# Refining a minibinder against a RelE/StbE family toxin

The target is a bacterial type II toxin-antitoxin system mRNA interferase toxin of the RelE/StbE family.

Target sequence: MERYSLEFTKSVRKDLKKIGKRDASRILKAIDRLEANPCPASCKKLTDRELYRIRVGNYRVVYEIFDRRLVIMIVKVGDRRDVYR

Starting binder: NEKERIKLEIIKIMYEEIMEMFEEADKLPPRERLKKLRKLLSAAQKLFEILREMKEESKDEEVLELIFELQEEVIELIVMISERIEDLEEELSQ

Folding the sequences together gives this model.
């Protein structure tokens, strides 16, 4: 059984600090589940094979999957209500 | 290197064009808007792939930082277009 390691960009670490503790906890729990299942039924493929999104409440989590390295890189966390950014 | 920096400037211009067309797409009727958004998504996805390839090939640390910064912008654009498409598809299915 393959398990992926999680990595976070500097941008995402900053984004999580701005989010309230309750929401950040829910987001981190959803991210932790990706280690065992990187493409849950609720995920959306944003490119042919490398960029994906899941939703956690009003937030979105965008990540890249590096299959050869067994790495999931969390590249964006944001409130879906922020139009255009 | 200079060639890489020039290529990144071209990609930035293309990104800005896609963003402008994305904002203007709201003026189109829904089904025409959906077709336009799908074309813009494809264009943004191509920019992401070009940046990924440049990241794998580059040995210039300043260029790599610029690639990272522009890739974050392109990712945001891909997300914005994709979510607008989802909302429009749901709207049209009702």
């Amino acid at each position: 059984m393959e398990r992926y390691s999680l990595e976070f960009t500097k941008s995402v670490r900053k984004d999580l600090k701005k989010i309230g503790k309750r929401d950040a906890s829910r987001i981190l729990k959803a991210i932790d589940r990706l280690e065992a299942n990187p493409c849950p039924a609720s995920c959306k493929k944003l490119t042919d094979r490398e960029l994906y999104r899941i939703r956690v409440g009003n937030y979105r989590v965008v990540y890249e999957i590096f299959d050869r390295r067994l790495v999931i890189m969390i590249v964006k966390v944001g409130d879906r209500r922020d139009v255009y950014r | 290197n200079e060639k890489e920096r020039i290529k990144l400037e071209i990609i930035k211009i293309m990104y800005e064009e896609i963003m402008e067309m994305f904002e203007e797409a709201d003026k189109l009727p829904p089904r025409e808007r959906l077709k336009k958004l799908r074309k813009l998504l494809s264009a943004a996805q191509k920019l992401f792939e070009i940046l990924r390839e440049m990241k794998e090939e580059s040995k210039d640390e300043e260029v790599l930082e610029l690639i990272f910064e522009l890739q974050e912008e392109v990712i945001e654009l891909i997300v914005m277009i994709s979510e607008r498409i989802e909302d429009l598809e749901e709207e049209l299915s009702q």

Every structure and binding outcome here is a prediction from computed complexes, and none has been measured.

## Step 1: I10->T

The predicted binding verdict for I10->T is an improvement, so the swap enters the baseline, the best design so far. Position 10 lies in the binder's first helix, where neither isoleucine nor the smaller, polar threonine keeps a consistent hold on the target. The contacts do not explain the gain.

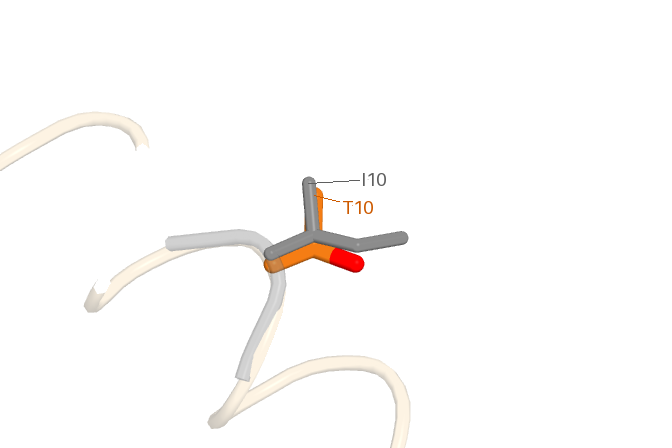
I10->T with no target residue near enough to draw; close-ups show old side chains in gray, new ones in orange and target residues in blue. Throughout, dashed lines are the polar contacts of just the one model drawn; some don't hold up in repeat predictions, and the text doesn't count them.

## Step 2: R84->P + E86->F

R84->P + E86->F greatly weakens predicted affinity and is discarded. In the binder's third helix, R84 grazes target Y84, while E86 forms salt bridges with target K44, R53 and R55. The variant cannot be placed reliably on the target. Either swap could be responsible: proline disrupts helices, and phenylalanine cannot pair with that cluster of positive charges.

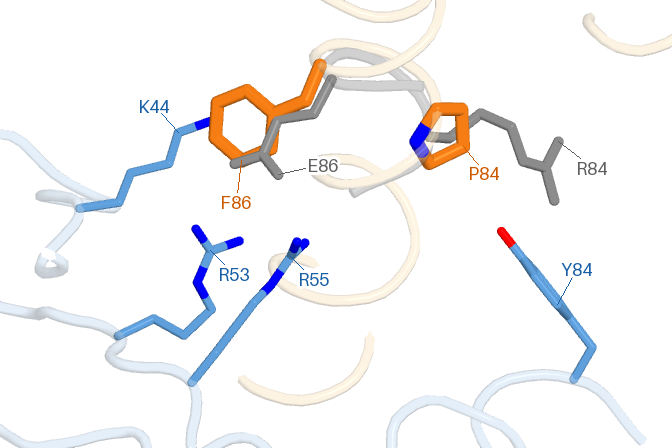
R84->P + E86->F overlaid on the earlier pose, with target K44, R53, R55 and Y84.

## Step 3: E49->R + S82->D

Modeled next is E49->R + S82->D, which appears to enhance binding and joins the baseline. On helix 3, binder S82 hydrogen-bonds to target K44; aspartate turns this into a salt bridge and also rests against target L46. On helix 2, binder E49 gives up its salt bridge and backbone hydrogen bond with target R49, and the arginine finds no lasting partner here. An acid beside K44 is the more plausible benefit, though the swaps are not tested separately.

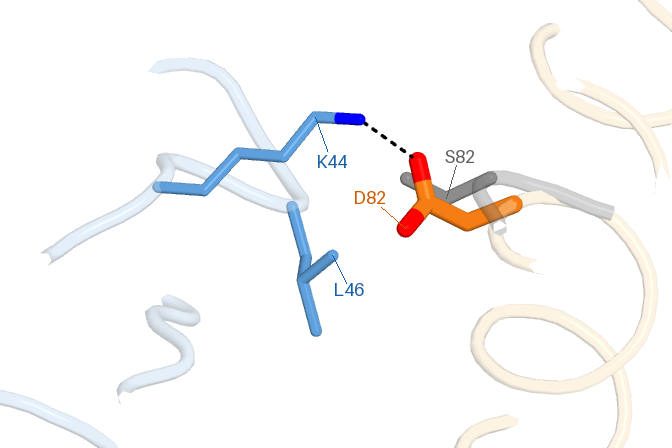
S82->D beside target K44 and L46.

## Step 4: K55->Q + E83->T + R84->V

As for K55->Q + E83->T + R84->V, the binder is expected to bind better, and all three are kept. Binder T83 trades the glutamate's salt bridge with target R60 for close contact with target R80 and V83, while binder E86 picks up R60. Binder V84 settles against target Y84, where arginine had no steady contact in this baseline. On helix 2, position 55 loses only a faint touch on target E64. Compact side chains may let helix 3 sit closer, since binder I78 and M80 also gain contacts, with target L46 and V83 respectively.

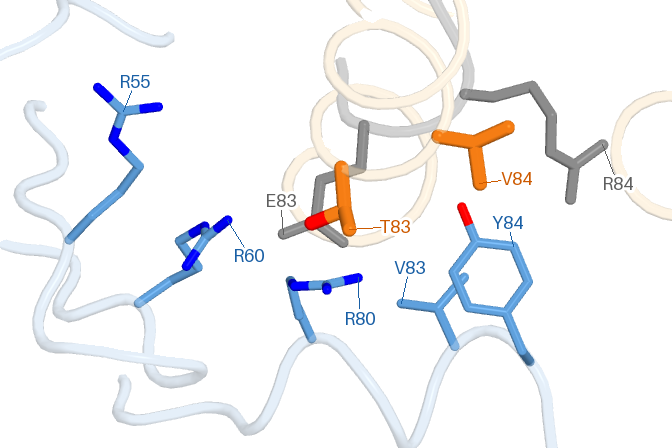
E83->T + R84->V with target R55, R60, R80, V83 and Y84.

## Step 5: E53->K + I78->F + T83->V

The binder bearing E53->K + I78->F + T83->V is predicted to hold the target about as well as the baseline, which stays. Binder F78 reaches target T47 and L51 instead of L46, and binder V83 adds target Y84 to the threonine's contacts. Binder K53 loses the glutamate's slight contact with target R49. Elsewhere, binder I75 moves from target L51 to V75, and binder E86 loses target K44, so gains and losses may cancel.

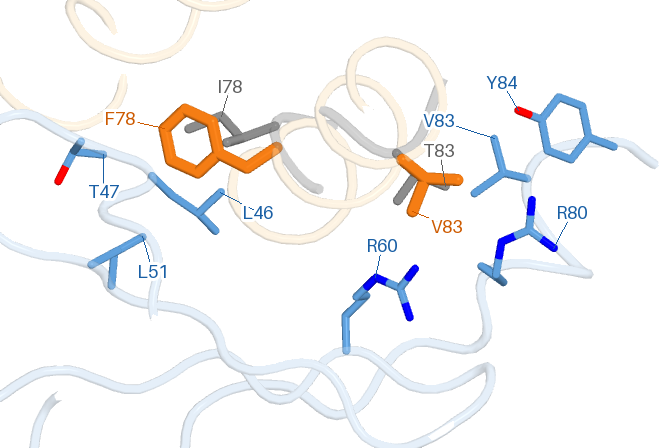
I78->F + T83->V with target L46, T47, L51, R60, R80, V83 and Y84.

## Step 6: R52->A + V84->S

For R52->A + V84->S, the computed verdict is steady binding, and neither swap is adopted. On helix 2, binder R52 gives up its salt bridge with target E64, and alanine lies against target R49. Binder S84 only brushes target V83 and Y84. A new salt bridge between binder E56 and target R49 may compensate. Neither original side chain looks indispensable here.

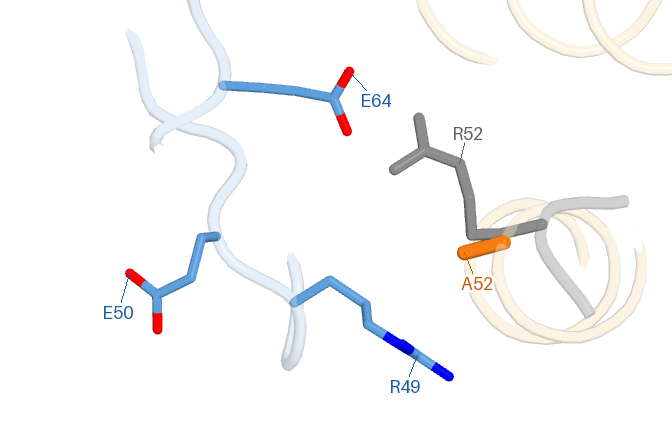
R52->A near target R49, E50 and E64.

## Step 7: T83->Q + E86->T

T83->Q + E86->T sharply lowers predicted affinity and is dropped, with no trustworthy bound arrangement emerging. In the baseline, binder T83 fits against target R80 and V83, and binder E86 bridges to target K44, R53 and R60. Glutamine may be too long for the first site, and threonine lacks the charge for the second. As in step 2, a large loss accompanies removal of E86, though again alongside another swap.

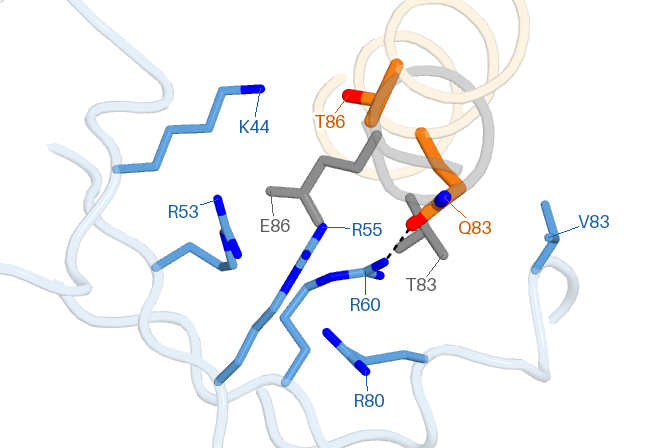
T83->Q + E86->T with target K44, R53, R55, R60, R80 and V83.

## Step 8: F48->K + V84->S

In the model, F48->K + V84->S appears to impair binding, so the baseline stands. Binder F48, on helix 2, lies against target E50 and L51. Lysine instead forms salt bridges with target E50 and E64, while binder S84 again loosens contact with target Y84. Because V84->S is tolerated in step 6, suspicion falls on the lysine, without proof. New salt bridges may not repay the loss of a ring covering L51.

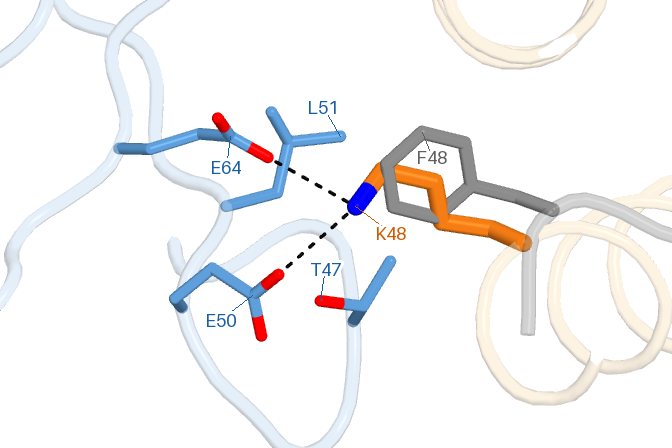
F48->K among target T47, E50, L51 and E64.

## Step 9: L47->A

With L47->A, the binder ends up binding about as well as before in the prediction, and leucine stays. Neither side chain at this helix 2 position makes sustained contact with the target, which fits the neutral result.

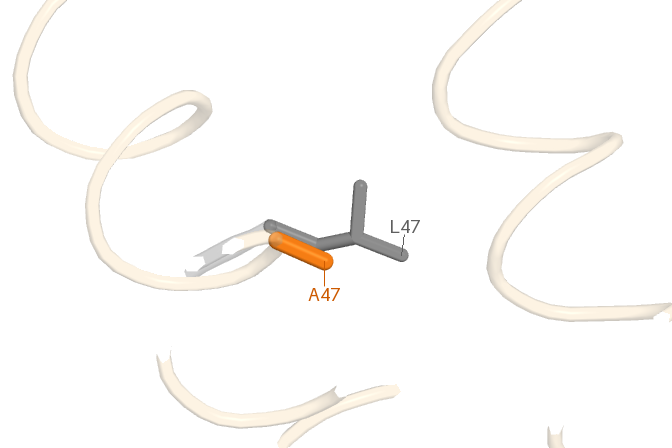
L47->A, with no target residue close enough to show.

## Step 10: E76->L

The binder carrying E76->L is predicted to stick far worse than the baseline and is set aside. Binder E76, on helix 3, only skims target K76 in this baseline, although the two form a salt bridge in the starting complex. With leucine, the binding geometry becomes uncertain. This lone swap shows that the position matters, probably because an acid complements the lysine, though so light a contact hardly explains the size of the loss.

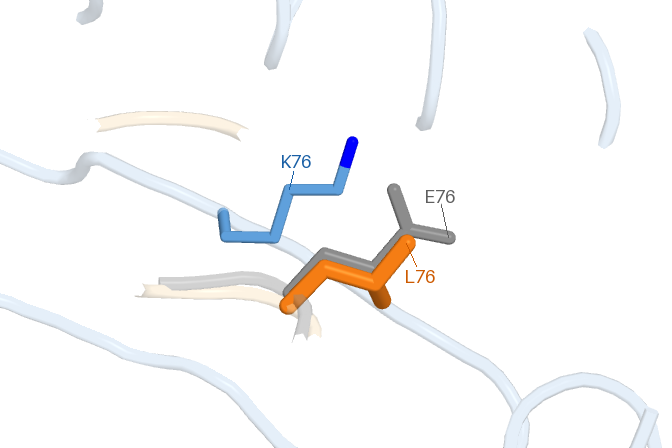
E76->L opposite target K76.

## Step 11: I78->Q + D87->Y

The predicted verdict on I78->Q + D87->Y is much worse binding, and both are rejected. On helix 3, binder I78 rests on target L46, while binder D87 makes a salt bridge with target R80 and a hydrogen bond with target Y84. The variant yields no dependable complex. Glutamine puts a polar group against a leucine, and tyrosine replaces a charge with bulk; either could be costly.

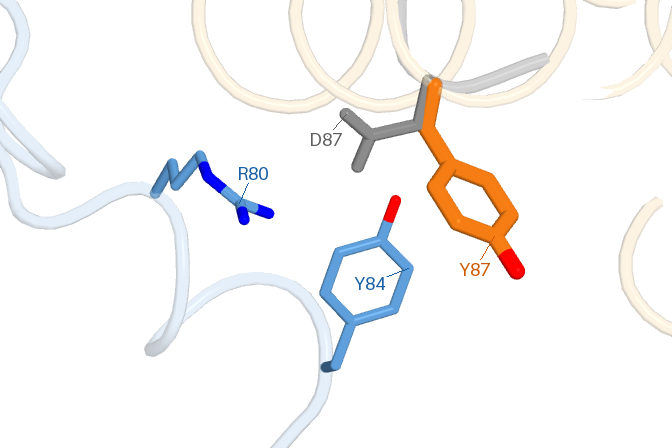
D87->Y superimposed on the earlier pose, with target R80 and Y84.

## Step 12: L41->Y + F48->H + E53->D

L41->Y + F48->H + E53->D improves predicted affinity, and these helix 2 swaps enter the baseline. Binder H48 keeps a ring against target L51, trades contact with target E50 for T47 and R49, and hydrogen-bonds to T47. Binder D53 turns a faint contact with target R49 into a salt bridge. Binder Y41 just reaches target K44 and L46, where leucine had no regular contact. Credit cannot be divided, but histidine plausibly suits this partly polar patch by combining a flat surface with hydrogen bonding.

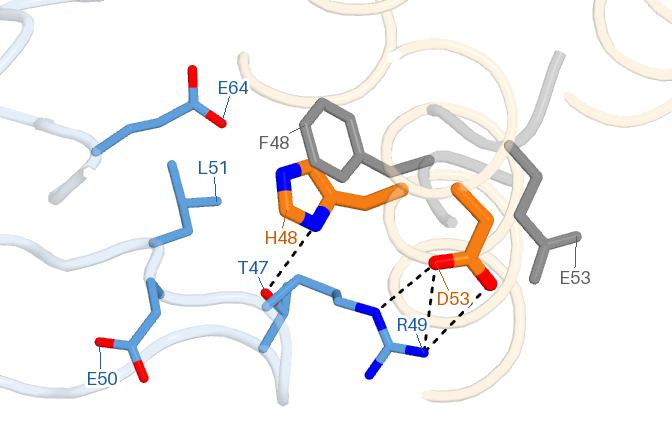
F48->H + E53->D with target T47, R49, E50, L51 and E64.

## Step 13: Y41->I + T83->I + D87->Q

The modeled change Y41->I + T83->I + D87->Q appears to impair binding severely and is not kept. Binder I41 loses the tyrosine's light contacts, while binder I83 presses against target R60, R80 and V83. Binder Q87 preserves the hydrogen bond to target Y84 but loses the salt bridge to R80. Binder V84 also leaves target Y84, and binder E86 exchanges target K44 for R60. Together with step 11, this suggests that the charge at 87 matters, although crowding at 83 could contribute.

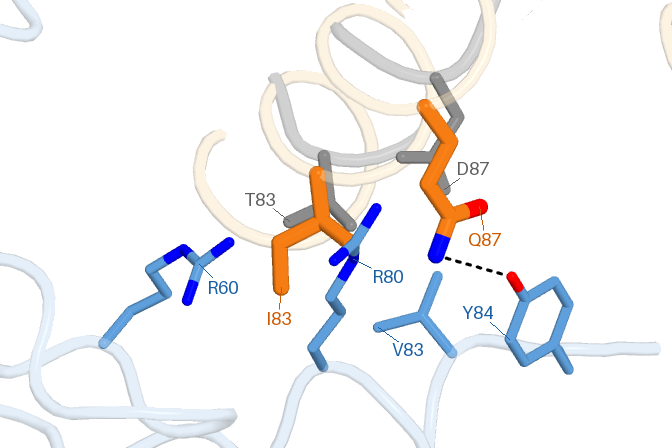
T83->I + D87->Q with target R60, R80, V83 and Y84.

## Step 14: Q71->K + E76->D

As for Q71->K + E76->D, the binder ends up with better predicted binding, and both helix 3 swaps are carried forward. Binder Q71 hardly reaches target E64, whereas lysine lies along it and forms a salt bridge. Binder D76 preserves the salt bridge that glutamate makes with target K76 in this baseline. Binder D82 also gains target L46 and R53. The new charge pair at 71 is a likely contributor, and, unlike leucine, the shorter acid at 76 still complements its partner.

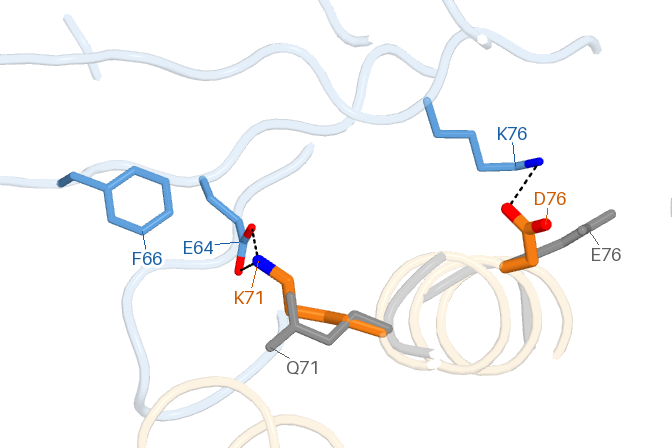
Q71->K + E76->D with target E64, F66 and K76.

## Step 15: F68->I + I78->V

The binder bearing F68->I + I78->V is expected to stick as well as the baseline, which is retained. On helix 3, binder I68 loses the phenylalanine's contact with target T9, while binder V78 still meets target L46. Binder I75 gains contact with target E64, and binder D82 loses its bridge to target R53. The T9 contact seems expendable, and a smaller nonpolar residue appears sufficient at 78.

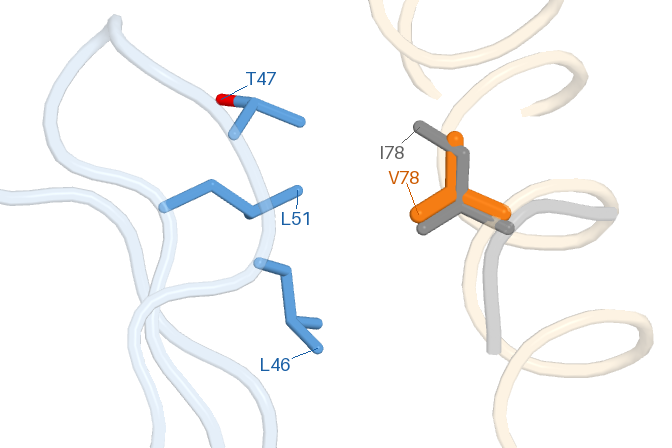
I78->V near target L46, T47 and L51.

## Step 16: F22->L + I75->H + D82->Y

F22->L + I75->H + D82->Y drastically weakens predicted affinity and is discarded; the model finds no convincing placement. Binder F22, on helix 1, has only marginal contact with target V83. Binder I75, however, covers target L51 and V75, and binder D82 bridges to target K44 and R53. A polar ring on that hydrophobic patch and the loss of an acid are the likelier causes, but cannot be separated.

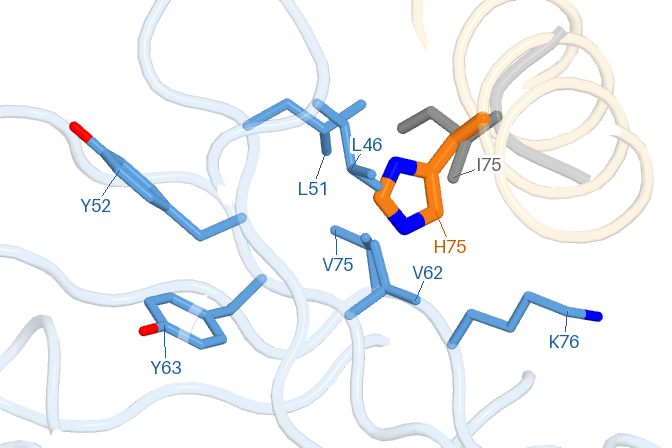
I75->H laid onto the earlier pose, with target L46, L51, Y52, V62, Y63, V75 and K76.

## Step 17: D26->F

When modeled, D26->F appears to leave binding about the same, so aspartate stays. Binder D26, on helix 1, has no persistent target contact. Phenylalanine reaches target Y84, but binder D82 loses its salt bridge with target R53, perhaps offsetting any benefit.

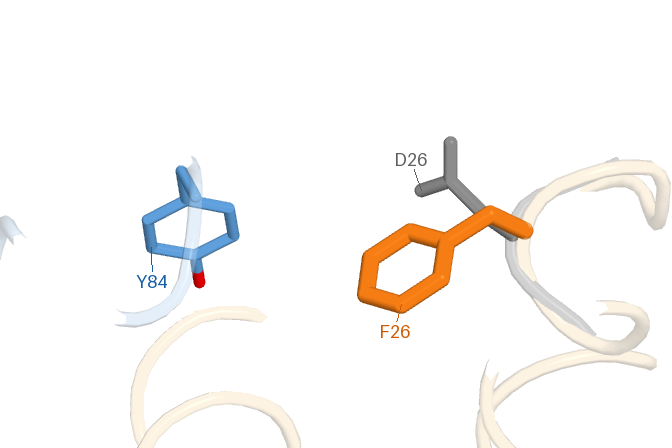
D26->F beside target Y84.

## The resulting design

The best design is the baseline from step 14, combining the swaps of steps 1, 3, 4, 12 and 14. It is predicted to bind far better than the starting binder, with a confidently modeled interface.

Final binder: NEKERIKLETIKIMYEEIMEMFEEADKLPPRERLKKLRKLYSAAQKLHRILRDMQEESKDEEVLELIFELKEEVIDLIVMIDTVIEDLEEELSQ

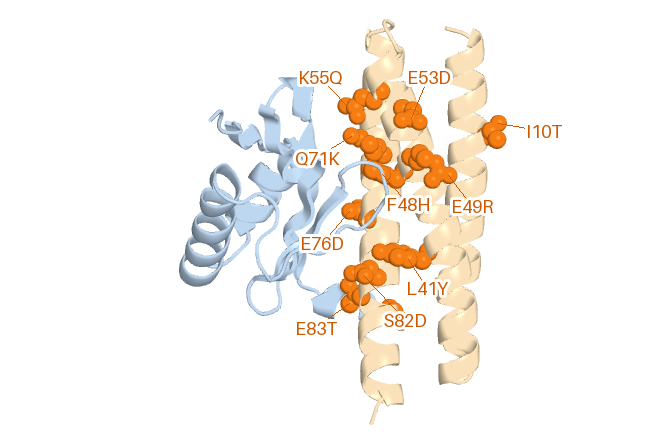
The whole final complex, with the target in pale blue, the binder in pale orange and side chains that differ from the start as orange spheres.

## What this target wants from a binder

The predictions favor a third helix lined with acids facing the target's basic residues: binder D76 for target K76, D82 for K44 and R53, E86 for R53 and R55, and D87 for R80. Binder K71 supplies the opposite charge for target E64.

Nonpolar side chains fill the space between them, with binder I75 on target L51 and V75, I78 on L46, V79 on V62 and K76, and M80 on V83. Compact residues suit binder positions 83 and 84, near the target's R80, V83 and Y84.

On the second helix, the models favor a ring at 48, with histidine hydrogen-bonding to target T47, and aspartate at 53 for target R49. Binder Q45 and R52 add hydrogen bonds to the target backbone, though R52 appears replaceable.

Above all, the predictions argue against removing the acids at 76, 82, 86 and 87. Every variant lacking one it previously had fares far worse, although only 76 is tested alone. Polar residues at 75 or 78, larger ones than threonine or valine at 83, lysine at 48 and proline in helix 3 are also suspect, on the evidence of combined swaps.